User: How can an antibody grip a helical surface where charged side chains surround exposed aromatic and aliphatic ones? The target is a DUF2007 domain-containing protein from Bacillota.

Target sequence: MFLFNKEDVYIGYSLEELSKVREILEKEGIKYIYKVINHSDTSKSILGSFGTKMDYEKQYIVSVKKNDYEKAKYLTNSVLHP

Starting Fv: VH: QVQLQESGPGLVKPSETLSLTCTVSGFSASNSLVHWVRQAPGKGLEWLGVIYGKSIIHYNTPFTSRLTISVDTSKNQFSLKLSSVTAADTAVYYCARYSHEALAHWGQGTLVTVSS VL: EIVLTQSPDFQSVTPKEKVTITCRASQSVGNDLHWYQQKPDQSPKLLIKHATQSASGIPSRFSGSGSGTDFTLTINSLEAEDAATYYCQQMLYRPPTFGQGTKLEIK

Modelled complex:
Amino acid sequence: MFLFNKEDVYIGYSLEELSKVREILEKEGIKYIYKVINHSDTSKSILGSFGTKMDYEKQYIVSVKKNDYEKAKYLTNSVLHP
Amino acid sequence: QVQLQESGPGLVKPSETLSLTCTVSGFSASNSLVHWVRQAPGKGLEWLGVIYGKSIIHYNTPFTSRLTISVDTSKNQFSLKLSSVTAADTAVYYCARYSHEALAHWGQGTLVTVSS
Amino acid sequence: EIVLTQSPDFQSVTPKEKVTITCRASQSVGNDLHWYQQKPDQSPKLLIKHATQSASGIPSRFSGSGSGTDFTLTINSLEAEDAATYYCQQMLYRPPTFGQGTKLEIK
């Protein structure tokens, strides 16, 4: 897969938002990829006083082909901000 | 290279239908978001609606009963029809292309006057 | 719908002076705030997108700032050709809306 032809239409931390974005893109027949960035590696050095891992955060990024970007971005905004 | 050009009648009588076309070049009408915006003389900008192919058409709420936006991809043309016009519909009408998350390209506008 | 309120409505300014125009949104639009310039008898021209990003070919004297509800367009050294009406716009929420406009005149 050639990532250099992809543009991000959603970057966030909400599974509910991710679901809405995926649903509208699928409904409109727009191919997309998504990835999950796990921040546990970047937060392990900031553990609290009990040695417990305090932060665990997943970032969701949805990307589409460059040619679909304008349509997909418009749809994403429309479903997240009605 | 990207160009949009509105055309239509300059004068429309009250209660009739205003019909406009937006002819585009430098991009394909089948794969572009085109918005319609109007501006009454001496007033601000008012968004009317947006079209992308035949799969997305959204209208501003006050216009949903009177406004029709369409596309003819074989002619690279967008169309706007506004029915039952009154003097309040006198305005310059623009078509504009959404690109890079803003209205980056605008036509020159066409004035439509509603008068008896 | 999101109301954008610009200030001032009108300003008469001297060339080479700094001009600021503000736009306040009725609720947060994040950084989805765009600025347009409209000269007399012309169509609007995109100046700034996403609060701070200059459109292609825009002179460096134009800059934007702000986020959320409060935004500013700045013209650092006004030129005579900058006499125009300026509009802010959001497209995050439907319908897209414009501010009422700020008219700048040159003394």
């Amino acid at each position: 897969m050639f990532l250099f032809n992809k543009e991000d239409v959603y970057i966030g931390y909400s599974l509910e938002e991710l679901s809405k974005v995926r649903e509208i893109l699928e409904k409109e027949g727009i191919k997309y990829i998504y990835k999950v960035i796990n921040h546990s590696d970047t937060s392990k050095s900031i553990l609290g006083s009990f040695g417990t891992k305090m932060d665990y955060e997943k970032q969701y990024i949805v990307s589409v082909k460059k040619n679909d970007y304008e349509k997909a971005k418009y749809l994403t905004n429309s479903v997240l901000h009605p | 290279q990207v160009q949009l050009q509105e055309s239509g009648p300059g004068l429309v009588k009250p209660s009739e239908t205003l019909s406009l076309t937006c002819t585009v070049s430098g991009f394909s009408a089948s794969n572009s978001l085109v918005h319609w915006v109007r501006q009454a003389p001496g007033k601000g900008l008012e968004w009317l609606g947006v079209i992308y192919g035949k799969s997305i058409i959204h209208y501003n709420t006050p216009f949903t009963s009177r406004l029709t936006i369409s596309v003819d991809t074989s002619k690279n043309q967008f169309s706007l029809k506004l029915s039952s016009v009154t003097a309040a519909d006198t305005a310059v009408y623009y078509c504009a292309r959404y690109s890079h998350e803003a209205l980056a390209h605008w036509g020159q506008g066409t004035l439509v006057t509603v008068s008896s | 719908e999101i109301v954008l309120t610009q200030s001032p409505d009108f300003q008469s300014v001297t060339p080479k002076e700094k001009v600021t125009i503000t736009c306040r949104a009725s609720q947060s639009v994040g950084n989805d705030l765009h600025w347009y310039q409209q000269k007399p008898d012309q169509s609007p021209k995109l100046l700034i997108k996403h609060a701070t990003q200059s459109a292609s070919g825009i002179p460096s004297r134009f800059s934007g700032s702000g986020s959320g509800t409060d935004f500013t367009l700045t013209i650092n050294s006004l030129e005579a050709e900058d006499a125009a009406t300026y509009y802010c716009q959001q497209m995050l929420y439907r319908p897209p809306t414009f501010g009422q406009g700020t008219k700048l005149e040159i003394k």

Advisor: It must cover nonpolar surface while leaving the charges access to partners or water. Every structure and shift in binding here is computed, not measured. Numbering runs sequentially along each chain; binder residues are marked VH or VL, and unmarked ones are the target's.

User: Up, down, or flat: binding after Y to W at position 93 and R to L at position 94 in VL?

Advisor: Down, by prediction. Originally VL Y93 rests against H81, while VL R94 grazes Y74, S78 and H81. The mutant cannot be placed reliably, leaving the cause open.

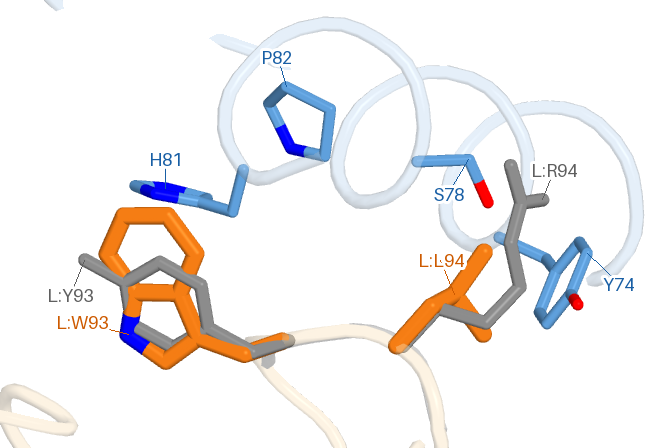
VL Y93W and R94L, overlaid on the earlier pose near Y74, S78, H81 and P82, with old side chains gray, new ones orange and target residues blue. In every panel, a dashed line is a polar contact in that particular model; the text counts only contacts that most of the models share.

User: Do Y to F at position 52 and S to Y at position 99 in VH improve complementarity?

Advisor: Yes, predicted binding improves greatly, making this the incumbent, the design that further changes build on. VH F52 still lies against K71, and VH Y99 only brushes E70, as serine does. VH N31 gains hydrogen bonds to N67 and VH I56 reaches Y74, while VH Y98 loosens from E70.

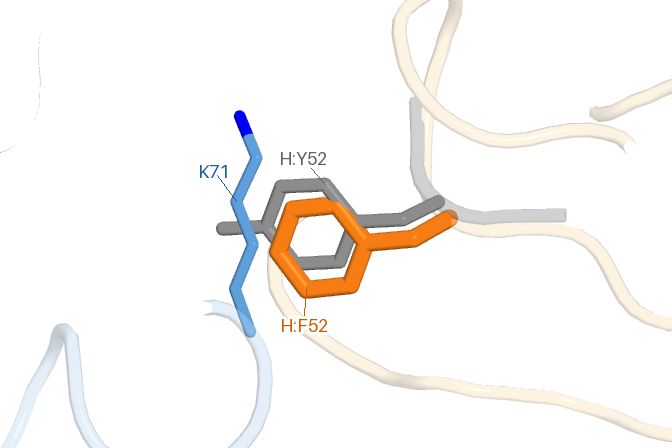
VH Y52F beside K71.

User: What would you anticipate from I to M at position 56 and Y to K at position 98 in VH?

Advisor: A steep predicted decline. VH K98 forms a salt bridge with E70, but VH M56 loses K71, VH E101 loses its salt bridge and packing with K73, and VH N31 drops a bond to N67. One new charge pair apparently cannot compensate.

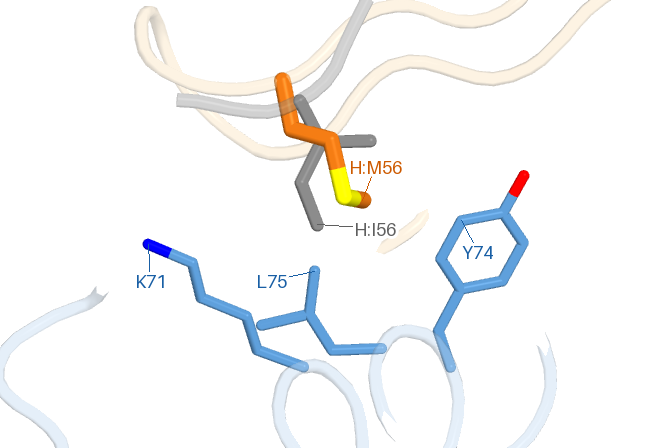
VH I56M with K71, Y74 and L75.

User: Up, down, or flat after reverting F to Y at position 52 in VH?

Advisor: Down, as modelled. Both rings meet K71, but VH N31 loses a hydrogen bond to N67. The hydroxyl may be awkward to accommodate here.

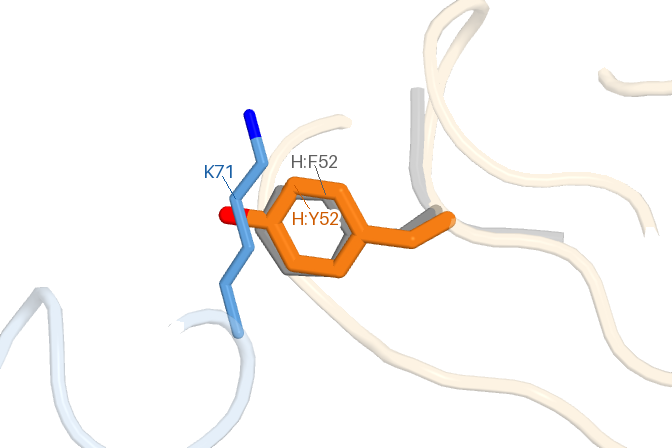
VH F52Y next to K71.

User: Is the fit better with L to V at VH position 33 and Y to K at VL position 93?

Advisor: No, computed binding worsens sharply, with no trustworthy structure. VH L33 ordinarily covers E70 and Y74, and VL Y93 covers H81, so lost packing at either spot could be responsible.

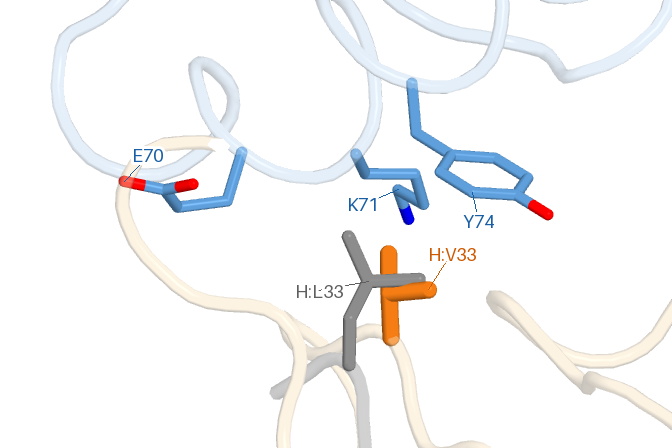
VH L33V near E70, K71 and Y74.

User: What should follow from S to Y at VH position 55 and L to N at VL position 92?

Advisor: A large predicted drop. In the incumbent, VH S55 hydrogen-bonds to K71 and VL L92 leans on H81. The mutant's placement is uncertain; added bulk or lost nonpolar contact might be the cause.

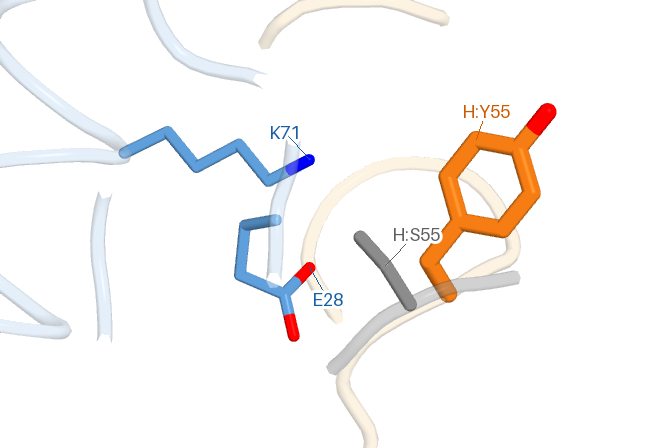
VH S55Y, superimposed on the earlier pose, with E28 and K71.

User: Which way does binding go with F to L at position 52 and I to F at position 56 in VH?

Advisor: Down, the predictions say. VH L52 adds L75, and VH F56 trades K71 for E28 and S78. However, VH N31 switches from N67 to K71 and VH L33 leaves E70, suggesting a less favorable seating.

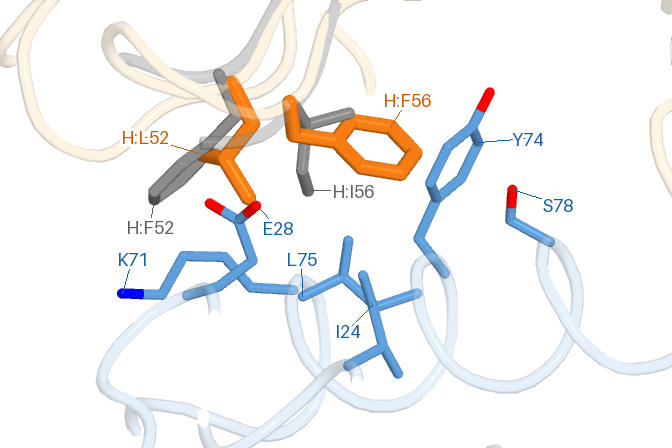
VH F52L and I56F, the old binder overlaid on the new pose, with I24, E28, K71, Y74, L75 and S78.

User: Does reverting Y to S at position 99 in VH improve complementarity?

Advisor: No, modelled binding worsens. Either residue merely skims E70, so the contacts do not explain tyrosine's advantage in this background.

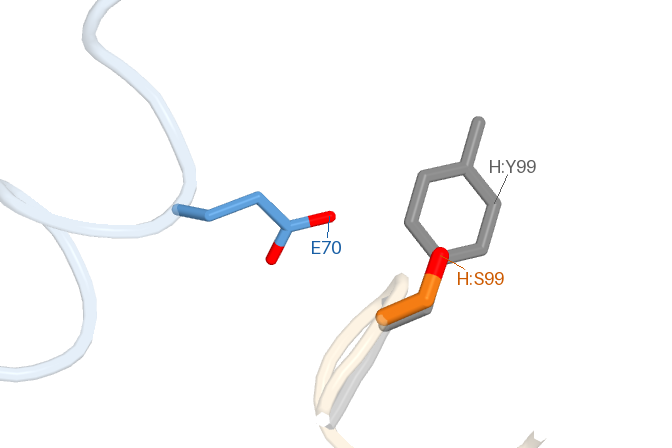
VH Y99S near E70.

User: What would you expect from G to N at position 30 in VL?

Advisor: Essentially no change in predicted binding, and the incumbent stays. Neither residue keeps in contact with the target.

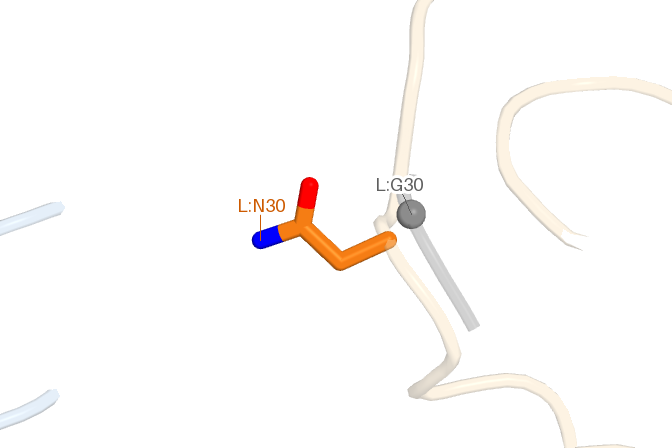
VL G30N, with no target residue close enough to draw.

User: Up, down, or flat with I to Y at position 56 and H to K at position 100 in VH?

Advisor: Far down, as computed. VH Y56 gives up K71, reaches E28 and hydrogen-bonds to S78. VH K100 keeps the backbone bond to E70 and adds packing there. Again VH N31 leaves N67 and VH L33 leaves E70, hinting that a ring at VH position 56 displaces them.

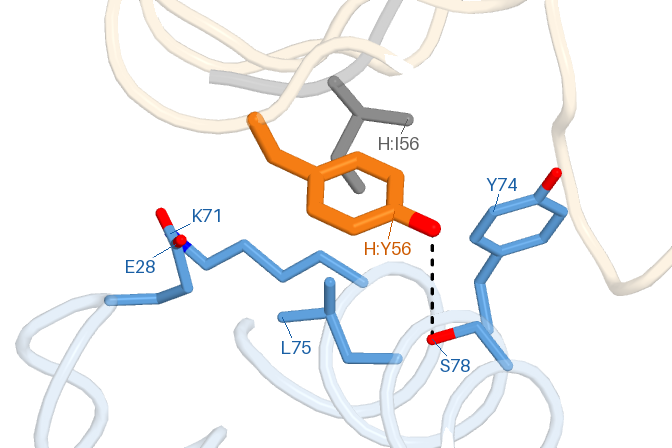
VH I56Y among E28, K71, Y74, L75 and S78.

User: Do L to I at VH position 33 and R to Y at VL position 94 improve the fit?

Advisor: No, predicted binding is much worse. The changes put at risk VH L33's packing on E70 and Y74 and the incumbent's hydrogen bond from VL R94 to S78. No dependable structure shows which suffers.

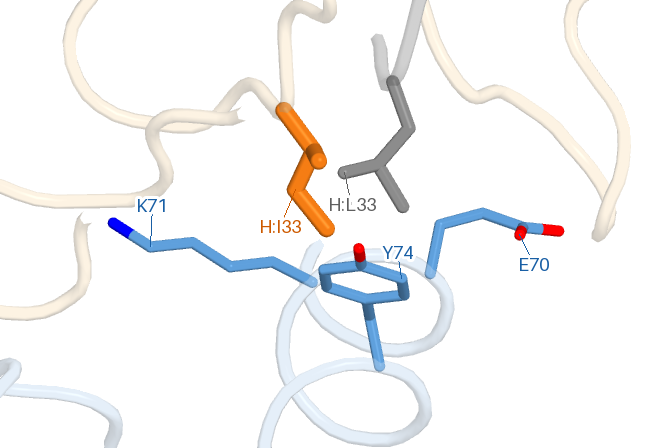
VH L33I beside E70, K71 and Y74.

User: What do you anticipate for F to Y at position 52 with S to Y at position 55 in VH?

Advisor: A severe modelled decline, without a settled pose. Both original residues contact K71. Since VH Y52 alone costs less, the tyrosine at VH position 55 probably adds harm, perhaps through crowding.

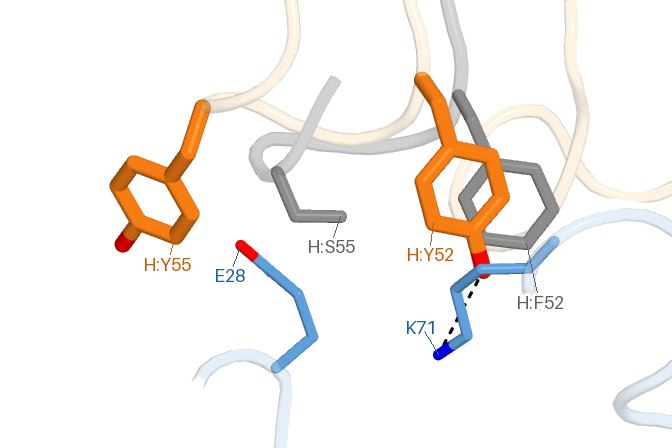
VH F52Y and S55Y with E28 and K71.

User: Up, down, or flat after P to Y at position 96 in VL?

Advisor: Up, by prediction, and this becomes the incumbent. Proline makes no lasting contact, whereas VL Y96 lightly touches Y74, and VL R94 gains a hydrogen bond to Y74. The benefit may come partly from repositioning the loop.

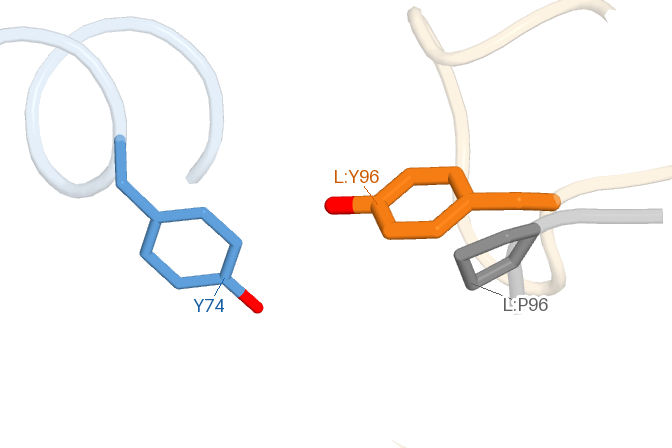
VL P96Y near Y74.

User: Does M to S at position 91 in VL improve complementarity?

Advisor: No, computed binding is about the same, so methionine stays. VL S91 brings a faint contact with N77 and VH Y99 settles against E70, without evident benefit.

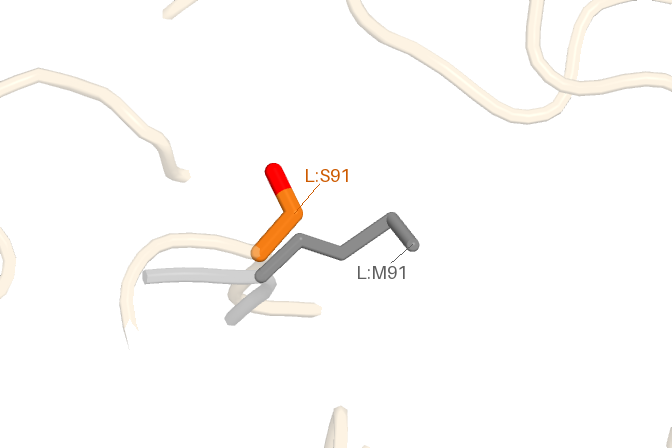
VL M91S, with no target residue within drawing range.

User: What would you expect from Y to S at both positions 98 and 99 in VH?

Advisor: A predicted improvement, giving a new incumbent. Like the tyrosines, the serines scarcely reach E70, but VH H100 now hydrogen-bonds to E7 and rests on Y69. This comes despite VH S55 losing its bond to K71 and VH E101 approaching the like-charged E70. Smaller residues may let the loop reseat; since VH S99 alone fares worse earlier, context seems to matter.

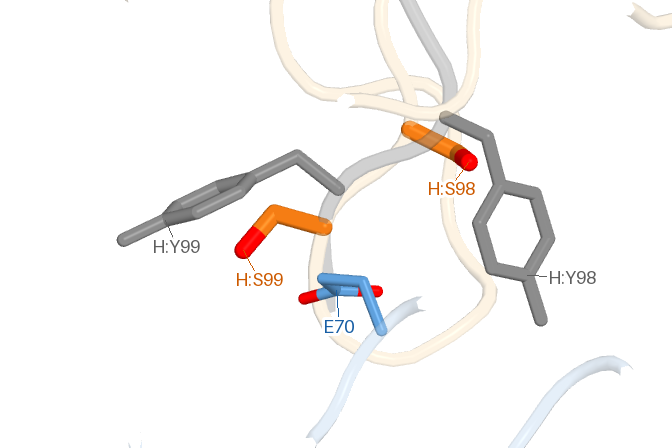
VH Y98S and Y99S beside E70.

User: Up, down, or flat with L to F at position 33 and E to Q at position 101 in VH?

Advisor: Down, as modelled. VH F33 adds K71, and VH Q101 replaces the repulsion from E70 with a hydrogen bond. But it loses Y69, and VH N31 loses its bond to the N67 backbone, which may outweigh those gains.

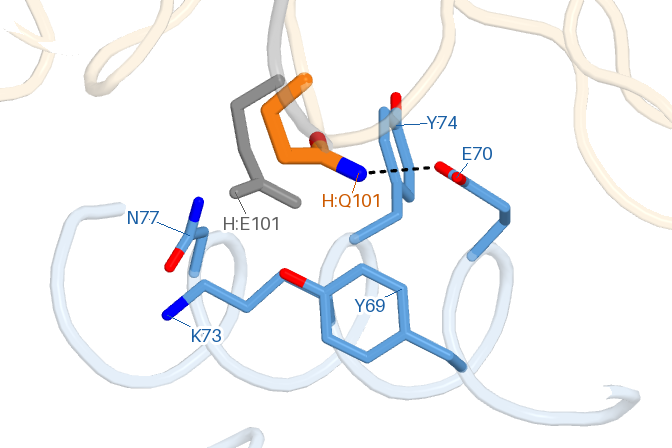
VH E101Q with Y69, E70, K73, Y74 and N77.

User: Which design comes out best overall?

Advisor: The one carrying VH F52, VH S98 and VL Y96, with VH position 99 back at serine. It is predicted to bind far better than the start, and its modelled interface is confident.

Its sequence: VH: QVQLQESGPGLVKPSETLSLTCTVSGFSASNSLVHWVRQAPGKGLEWLGVIFGKSIIHYNTPFTSRLTISVDTSKNQFSLKLSSVTAADTAVYYCARSSHEALAHWGQGTLVTVSS VL: EIVLTQSPDFQSVTPKEKVTITCRASQSVGNDLHWYQQKPDQSPKLLIKHATQSASGIPSRFSGSGSGTDFTLTINSLEAEDAATYYCQQMLYRPYTFGQGTKLEIK

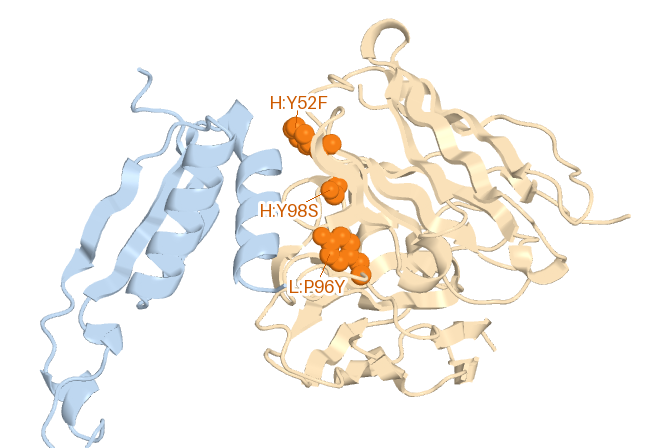
The final complex, target pale blue and binder pale orange, with side chains differing from the start as orange spheres.

User: What does this target want from a binder?

Advisor: The predictions favor nonpolar cover over E70, K71, Y74 and L75 from VH L33, V50, F52 and I56, with VH H58 and VL R94 hydrogen-bonding to Y74 and VL Y96 nearby. Around that core, they favor polar partners: VH N31 for N67, VH H100 for E7 and VH E101 for Y69. VL L92 and Y93 supply packing against H81, and small residues suit VH positions 98 and 99 as a pair.

They disfavor tyrosine at VH position 52. Judging only from paired changes, they also argue against bulk at VH position 55, rings at VH position 56, and replacing VH L33 or VL residues 92 to 94. Extra contacts tend not to pay when the hydrogen bonds to N67 are lost.